# Mutating a minibinder against bis(5'-nucleosyl)-tetraphosphatase

The target was bis(5'-nucleosyl)-tetraphosphatase [asymmetrical], from Bilateria.

Target sequence: MAVRACGLIVFRLLANCVPPKDNIEYLLLQTSYGKHHWTPPKGHVDPGEDDLTTALRETQEEAGLTAEHLRVIDGFVQQLRYEVQGKPKEVLYWLAELRDPETELTLSDEHQDYRWARLEDACSLAQYKDMQDTLRAAHQYLETWKHKQ

Starting binder sequence: GSSSVAEQIQIELEFELDEEEEIQEVREDIPRIPPQIRIKAKEAQKAGGGEKEELEEEIKENRQQIERLRRLIRRLMRRIRRRRERRRQLQQQQ

Folding the sequences together gives this model.
Amino acid sequence: MAVRACGLIVFRLLANCVPPKDNIEYLLLQTSYGKHHWTPPKGHVDPGEDDLTTALRETQEEAGLTAEHLRVIDGFVQQLRYEVQGKPKEVLYWLAELRDPETELTLSDEHQDYRWARLEDACSLAQYKDMQDTLRAAHQYLETWKHKQ
Amino acid sequence: GSSSVAEQIQIELEFELDEEEEIQEVREDIPRIPPQIRIKAKEAQKAGGGEKEELEEEIKENRQQIERLRRLIRRLMRRIRRRRERRRQLQQQQ
Repeated sequence: MAVRACGLIVFRLLANCVPPKDNIEYLLLQTSYGKHHWTPPKGHVDPGEDDLTTALRETQEEAGLTAEHLRVIDGFVQQLRYEVQGKPKEVLYWLAELRDPETELTLSDEHQDYRWARLEDACSLAQYKDMQDTLRAAHQYLETWKHKQ
Repeated sequence: GSSSVAEQIQIELEFELDEEEEIQEVREDIPRIPPQIRIKAKEAQKAGGGEKEELEEEIKENRQQIERLRRLIRRLMRRIRRRRERRRQLQQQQ
């Protein structure tokens, strides 16, 4: 049975970008221990908690962003499956906009740094192909979503 | 659908084991820092001016990291204890 985590790919829209089409940045957090991996906020599901509620709770705990700071984007959820030391892991990611791009984060002790990064830099920080594919899928979804706004 | 009580117990145990591995990884990081502090302290005794101030700031940062990791362990241990209690409650339902 795979251990399930839930998280949010948090993005913000920059004003006054050149070129204007390259205006999306993604939030990545760096763990304070181990190999200092970079991922979006995520964490384990609590008993009786649904997956989106888990993602929002973990984002508040790890980055200080409450549900009022965020706009969950309808129609996007991405499942990642991978292994750690032979154990299967599963993460579900929703997509959420940070409403005010200037909002300051408050990290928990689980993370030592954070960055807002455009797609290619975010993929470089994340390193793992499955996470890179997930960020690219989110980006592709957002390009369509932006035109409907 | 909803999971059986036995299935819920197994899920909690798997989360506990995964979180115990996280704690062990954090614990392994802490003893790596004091030797770096000792090396930098010896270098600071020989240095002057800006180099000494830089080394002393690095030592402060290393001490702060030790305290961050100790706080993290306490938080993770509280989380594991809550999961163990939930698992025990589920086991009483069987």

All structures and binding outcomes here were computed, and none was measured.

## Arg75→Tyr

The mutation Arg75→Tyr, in the binder's second helix, was predicted to be tolerated. Arginine had formed a salt bridge with target Glu61, whereas tyrosine only grazed that residue. The charge pair therefore seemed to contribute little. With nothing gained, the starting design remained the current lead.

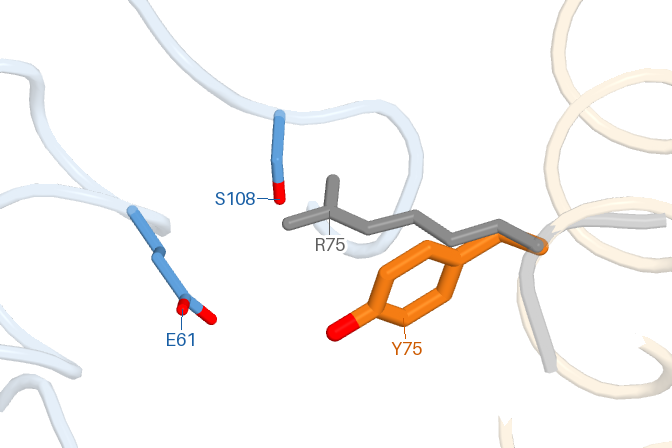
Arg75→Tyr is shown with the old side chain in gray, the new one in orange, and target Glu61 and Ser108 in blue. These views use one predicted model apiece and draw its polar contacts as dashes; the discussion ignores those that don't recur across predictions.

## Arg71→Leu

One turn earlier in the same helix, Arg71→Leu was predicted to weaken binding greatly and was discarded. Arginine had both rested against target Asp109 and formed a salt bridge with it. Leucine kept the packing but offered no charge to the carboxylate. Binder Arg75 switched its salt bridge from target Glu61 to Asp109, apparently without making up for the loss.

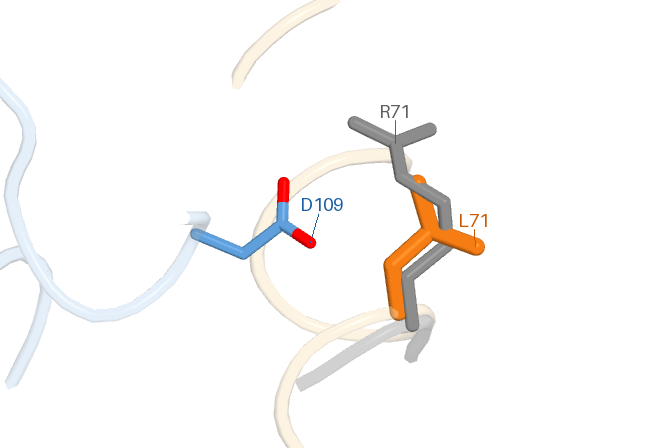
Arg71→Leu is shown beside target Asp109.

## Asp29→Lys

Asp29→Lys, a charge reversal in the first helix, was predicted to be severely damaging and was dropped. Aspartate had lain against target Tyr33 and hydrogen-bonded to the backbone of target Gly34. The variant could not be placed reliably on the target, so its contacts were unknown. A long, positive side chain may have been a poor match for this close approach to a loop.

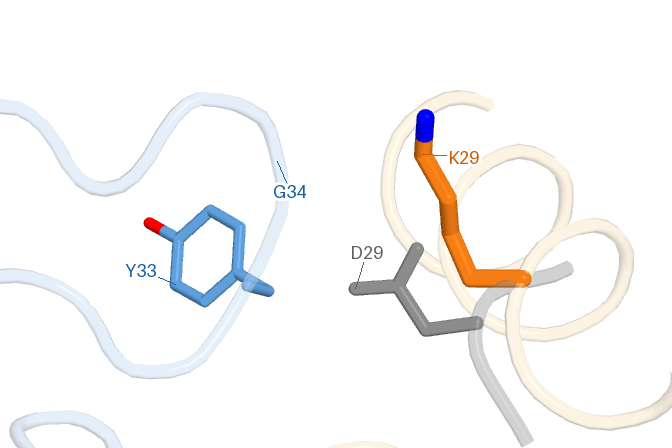
Asp29→Lys appears with target Tyr33 and Gly34.

## Glu61→Asn

In the binder's second helix, Glu61→Asn was predicted to strengthen binding. This position, distinct from the target's own Glu61, made no lasting contact with the target as either glutamate or asparagine. The mutation removed a negative charge, but direct contacts did not explain the gain. The variant became the current lead, and Asn61 was carried forward.

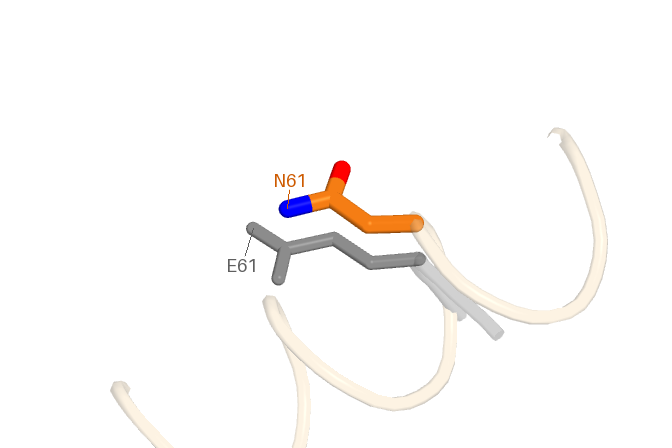
Binder Glu61→Asn is shown with no target residue near enough to draw.

## Gln65→Asn

Shortening a second-helix amide through Gln65→Asn was predicted to weaken binding relative to the new lead. Glutamine had hydrogen-bonded to the backbone of target Ser32, while asparagine held no consistent contact. The same functional group, on a side chain one methylene shorter, probably could not span the gap. Gln65 was kept.

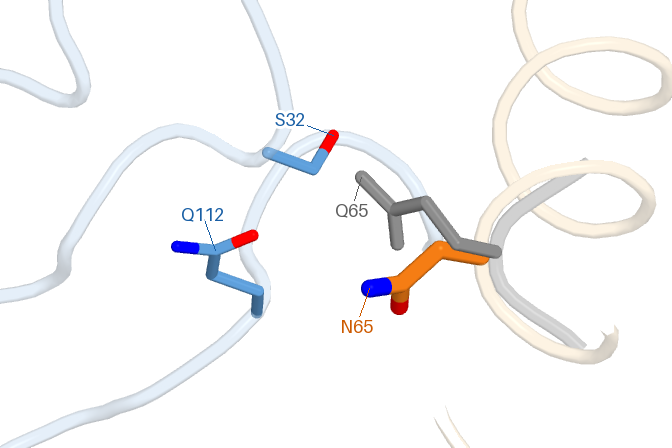
Gln65→Asn is drawn with target Ser32 and Gln112.

## Arg71→Ser

The Arg71→Ser variant was predicted to be damaging and was set aside. Serine hydrogen-bonded to target Asp109 in place of arginine's packing and salt bridge, and binder Arg68 lost its packing against target Gln112. Together with the leucine result, this suggested that neither a neutral hydrogen bond nor packing alone could replace a long, positive side chain here.

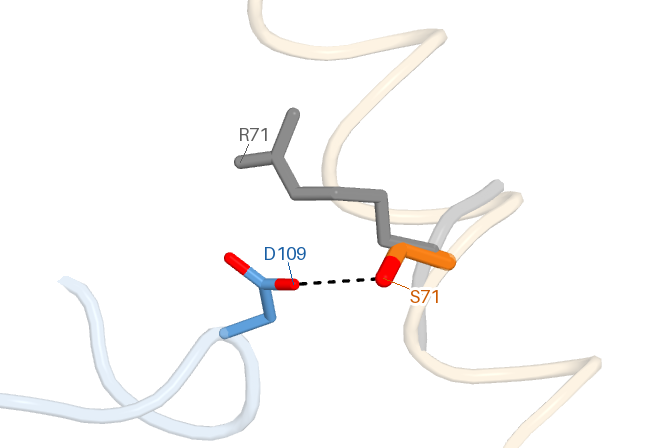
Arg71→Ser appears next to target Asp109.

## Asp29→Ser

Back in the first helix, Asp29→Ser was predicted to leave binding about the same. Serine preserved the packing against target Tyr33 and the hydrogen bond to the Gly34 backbone. Elsewhere, binder Gln65 gained a hydrogen bond to target Gln112, and binder Arg79 moved away from target Asp46 and Arg57. Set beside the lysine result, this implied that a short polar residue sufficed, even without a negative charge. The current lead kept Asp29.

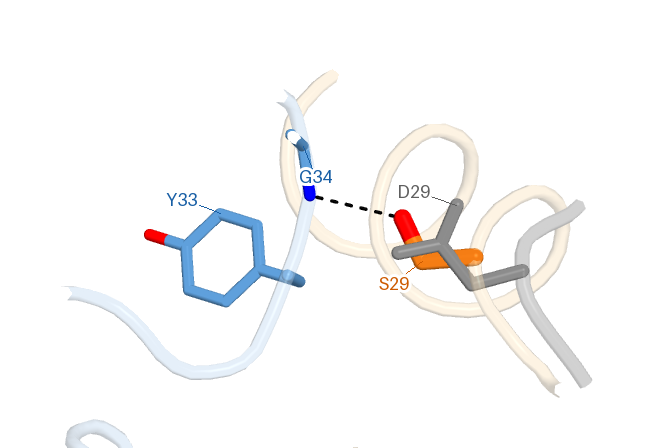
Asp29→Ser is shown alongside target Tyr33 and Gly34.

## Arg75→His

Arg75→His was predicted to be tolerated, leaving the current lead in place. In that lead, the second-helix arginine only brushed target Glu61, Ser108, Asp109 and Glu110, and histidine made no persistent contact. Binder Arg79 again lost its salt bridge to target Asp46 and its proximity to Arg57. As with tyrosine, little seemed to depend on position 75.

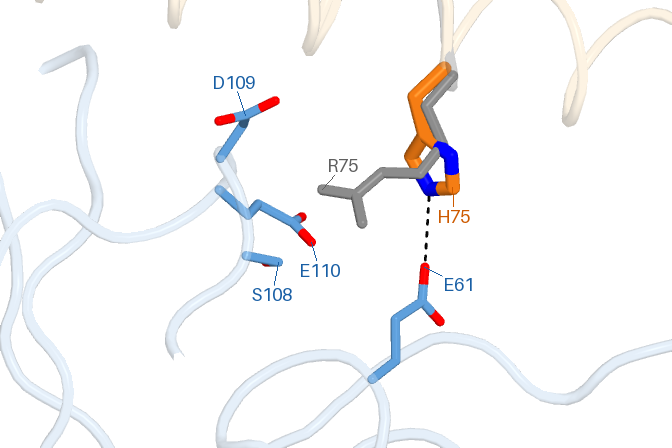
Arg75→His is drawn among target Glu61, Ser108, Asp109 and Glu110.

## Val26→Met

The first-helix mutation Val26→Met was predicted to weaken binding and was not adopted. Methionine still touched target Tyr33, as valine had, but binder Glu22 lost its hydrogen bond to that tyrosine, and binder Glu25 and Asp29 lost their packing against it. The longer side chain probably disturbed the fit of its neighbors around the ring, a reminder that a mutation can keep its own contact while costing others.

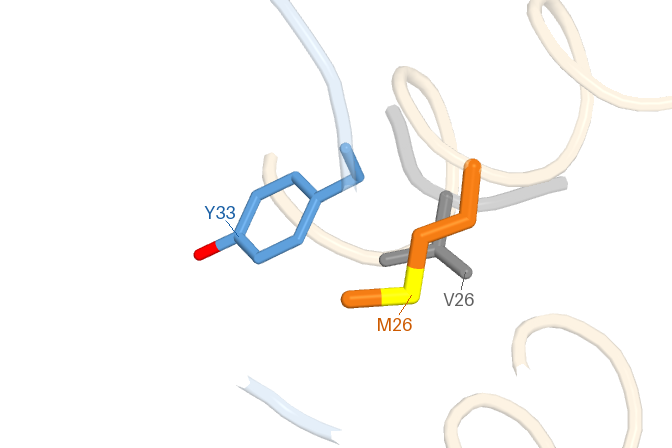
Val26→Met appears beside target Tyr33.

## Arg68→Gln

On the second helix, Arg68→Gln was predicted to be damaging. Arginine had packed against target Asp109 and Gln112. Glutamine kept the Asp109 packing and hydrogen-bonded to the backbone of target Asp109 and His111. However, binder Asp29 came away from target Tyr33, and binder Gln65 lost its bond to target Ser32. The new hydrogen bonds apparently did not repay these losses, and Arg68 stayed.

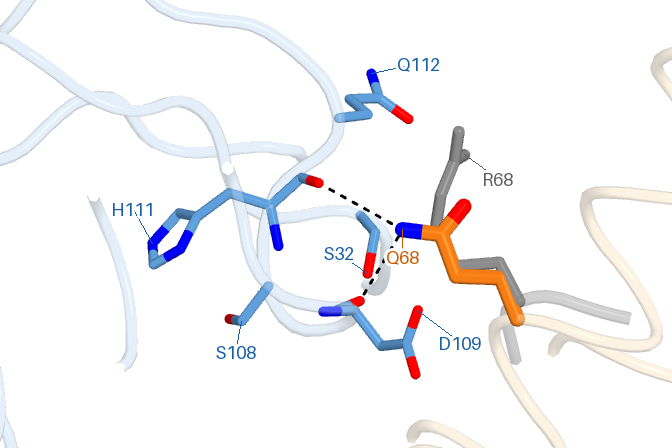
Arg68→Gln is shown with target Ser32, Ser108, Asp109, His111 and Gln112.

## Phe15→Trp

Enlarging a first-helix aromatic residue with Phe15→Trp was predicted to weaken binding. Phenylalanine had sat against target Val3, Arg4 and His44, and tryptophan extended this patch to Val45. Binder Arg79 drew away from target Asp46 and Arg57, but that had also happened in tolerated variants. The contacts gave no clear cause, though the larger ring may have fitted awkwardly. The variant was discarded.

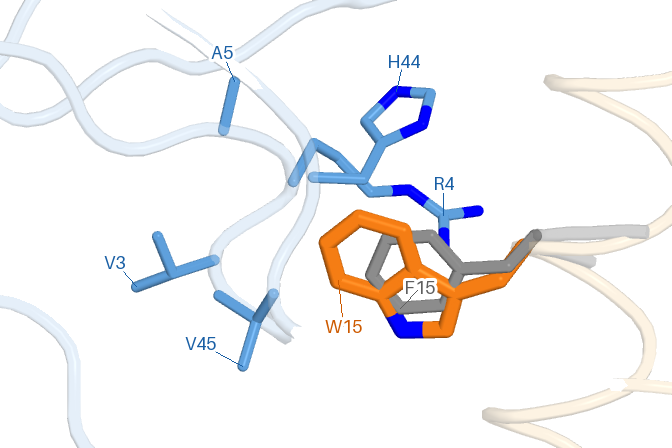
Phe15→Trp is drawn with target Val3, Arg4, Ala5, His44 and Val45.

## Leu69→Ile

Leu69→Ile, an exchange of isomers in the second helix, was predicted to weaken binding sharply. Leucine had packed against target Ser32, whereas isoleucine found no stable contact. Binder Arg68 also parted from target Gln112, and binder Arg79 from target Asp46 and Arg57. Isoleucine branches closer to the backbone, so the result suggested that shape mattered here beyond hydrophobicity. Leu69 was retained.

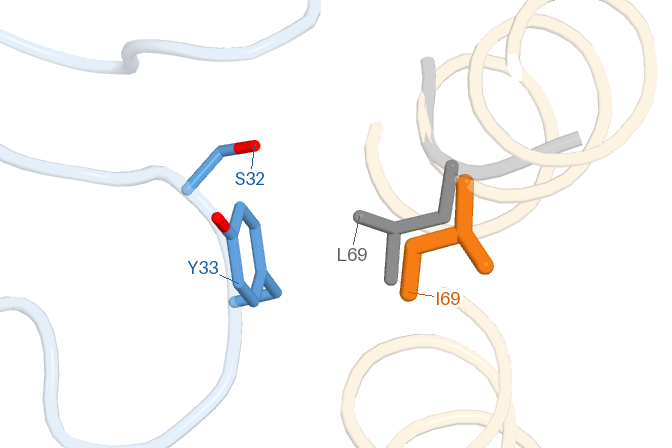
Leu69→Ile appears with target Ser32 and Tyr33.

## Arg79→Glu

Farther along that helix, Arg79→Glu was predicted to have little effect on binding. Arginine had formed salt bridges with target Asp46 and Glu58 while lying near the like-charged Arg57. Glutamate instead lay near another like charge, target Glu61. Meanwhile, binder Arg82 took over the bridge to Asp46, and binder Gln65 hydrogen-bonded to target Gln112. These changes may have balanced out, and the current lead was unchanged.

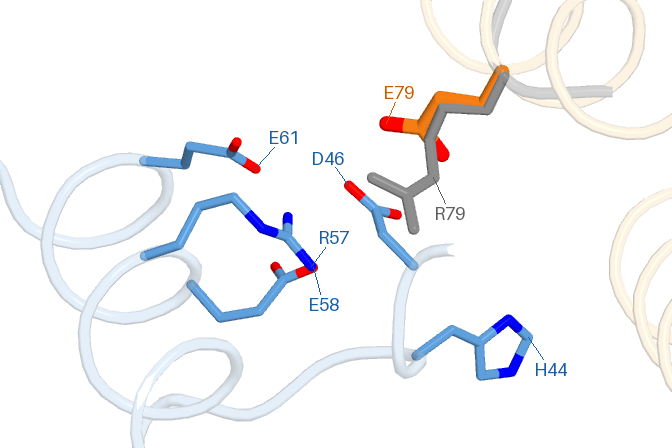
Arg79→Glu is shown among target His44, Asp46, Arg57, Glu58 and Glu61.

## Glu14→Leu

In the first helix, Glu14→Leu was predicted to be tolerated but was not carried forward. Glutamate had scarcely reached target Val3, while leucine settled against target Met1. Binder Gln65 gained the bond to target Gln112, and binder Arg79 left target Asp46 and Arg57. Chain ends are often mobile, which may explain why hydrophobic contact with the target's first residue brought no clear benefit.

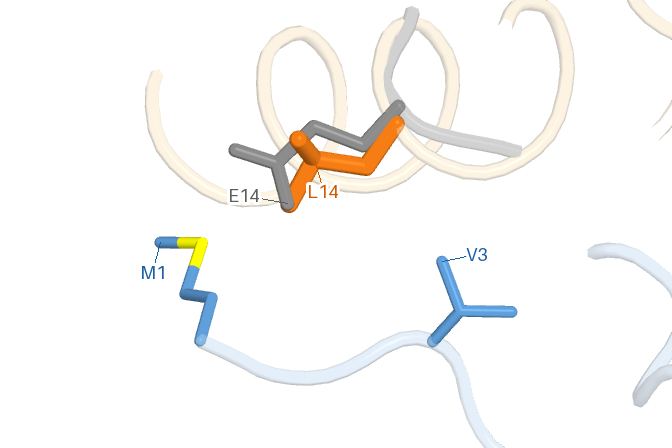
Glu14→Leu is drawn beside target Met1 and Val3.

## Phe15→Asn

At the neighboring position, Phe15→Asn was predicted to be advantageous. Asparagine gave up the ring's contacts with target Val3 and Arg4, stayed against His44, and added a hydrogen bond to the backbone of Val45. Binder Gln8 and Ile11 now packed against target Pro47, and binder Gln65 bonded to target Gln112. Binder Asp18 lost contact with target Val3, as did binder Arg79 with target Asp46 and Arg57.

In contrast to tryptophan, the small amide may have let the helix settle against the target's His44–Pro47 loop while satisfying a polar backbone group. This variant became the current lead, carrying Asn15 along with Asn61.

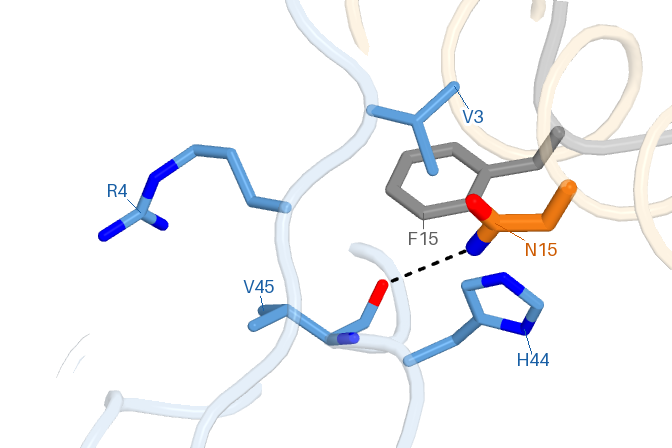
Phe15→Asn appears with target Val3, Arg4, His44 and Val45.

## Arg71→Ile

Made in the second helix of that lead, Arg71→Ile was predicted to weaken binding and was rejected. Isoleucine maintained the packing against target Asp109 but lost the salt bridge. Leucine, serine and isoleucine had all removed the charge and all fared worse, pointing to the ion pair as arginine's likely contribution.

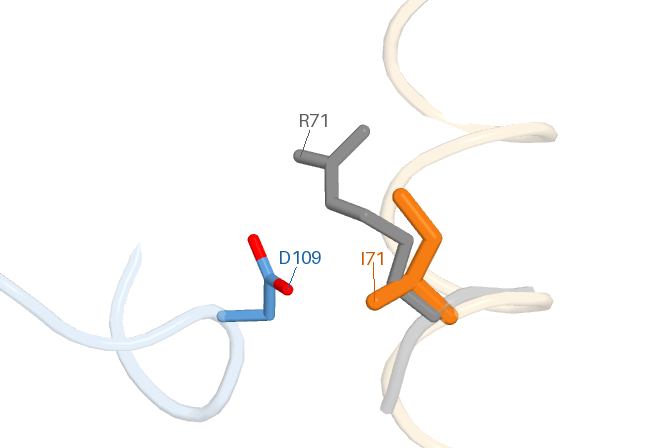
Arg71→Ile is shown next to target Asp109.

## Glu21→Asp

Binding was predicted to stay about level with Glu21→Asp in the first helix. The current lead's glutamate made only glancing contact with target Gln85 and Lys87, whereas aspartate formed a salt bridge with Lys87. Pairing with a flexible lysine may have returned little more than it cost in lost hydration and mobility. Glu21 was kept.

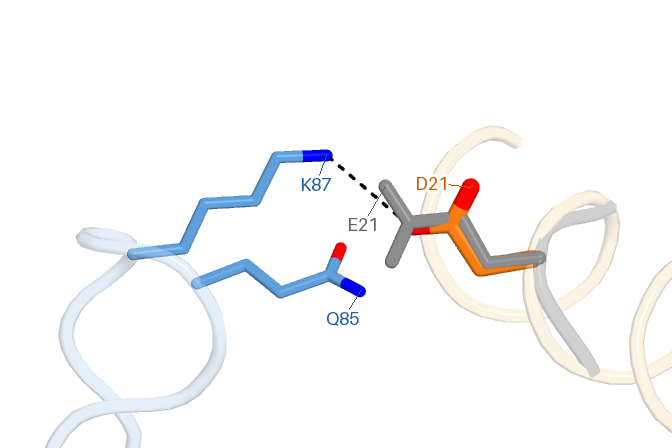
Glu21→Asp is drawn with target Gln85 and Lys87.

## Glu22→Met

One residue along, Glu22→Met was predicted to be tolerated, and the current lead stood. Glutamate had packed against target Tyr33 and hydrogen-bonded to it, but also sat near the negative charge of target Glu110. Methionine kept only the packing. Relief from repulsion plausibly offset the missing hydrogen bond.

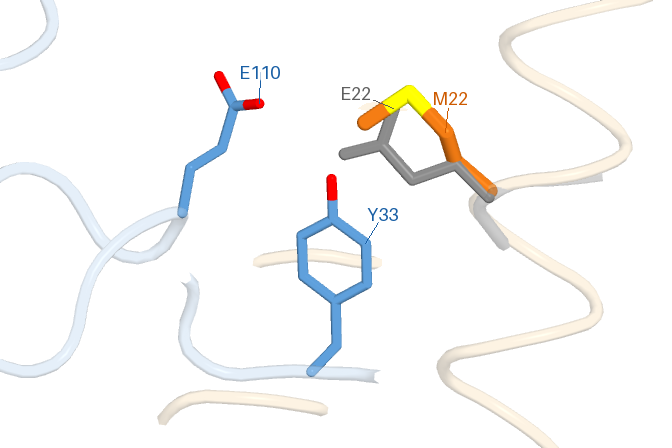
Glu22→Met appears beside target Tyr33 and Glu110.

## The final design: Phe15→Asn and Glu61→Asn

The best design overall combined Phe15→Asn and Glu61→Asn. It was predicted to bind more strongly than the starting design, and its interface was modelled with confidence.

Final binder sequence: GSSSVAEQIQIELENELDEEEEIQEVREDIPRIPPQIRIKAKEAQKAGGGEKEELEEEIKNNRQQIERLRRLIRRLMRRIRRRRERRRQLQQQQ

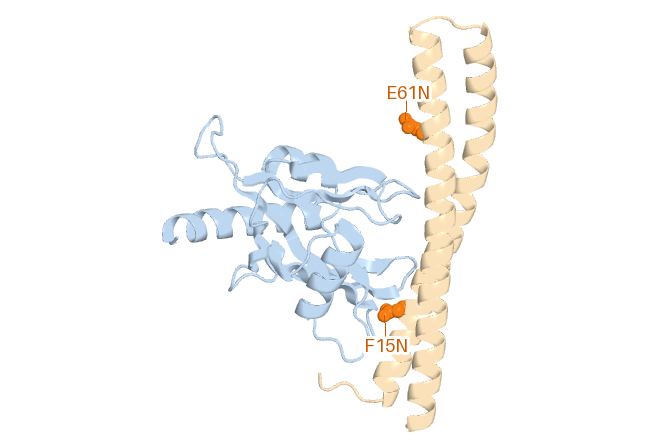
The whole final complex is shown with the target in pale blue, the binder in pale orange, and the side chains changed by Phe15→Asn and Glu61→Asn as orange spheres.

## What the predictions favored for this target

The predictions favored a close fit to the target's loops. Around target Ser32, Tyr33 and Gly34, the binder did best with compact valine at 26, a short hydrogen-bonding residue such as aspartate or serine at 29, the reach of glutamine at 65, and the shape of leucine at 69. Facing target Asp109, arginine was preferred at binder position 71 for its salt bridge and at 68 for packing that extended to target Gln112.

At target His44 and Val45, a small amide able to bond to the backbone was favored over an aromatic ring at binder position 15. Binder Asp18 and Glu19 also engaged target His44, and binder Leu72 lay against target Tyr33, Asp109 and Glu110, but these positions were never varied. Asparagine was preferred to glutamate at binder position 61 for no evident reason, while positions 14, 21, 22, 75 and 79 accepted the substitutions tried without benefit.

The binder changes to avoid, according to the predictions, were added bulk at 15 or 26, lysine at 29, shorter side chains at 65 or 68, branching near the backbone at 69, and loss of the positive charge at 71.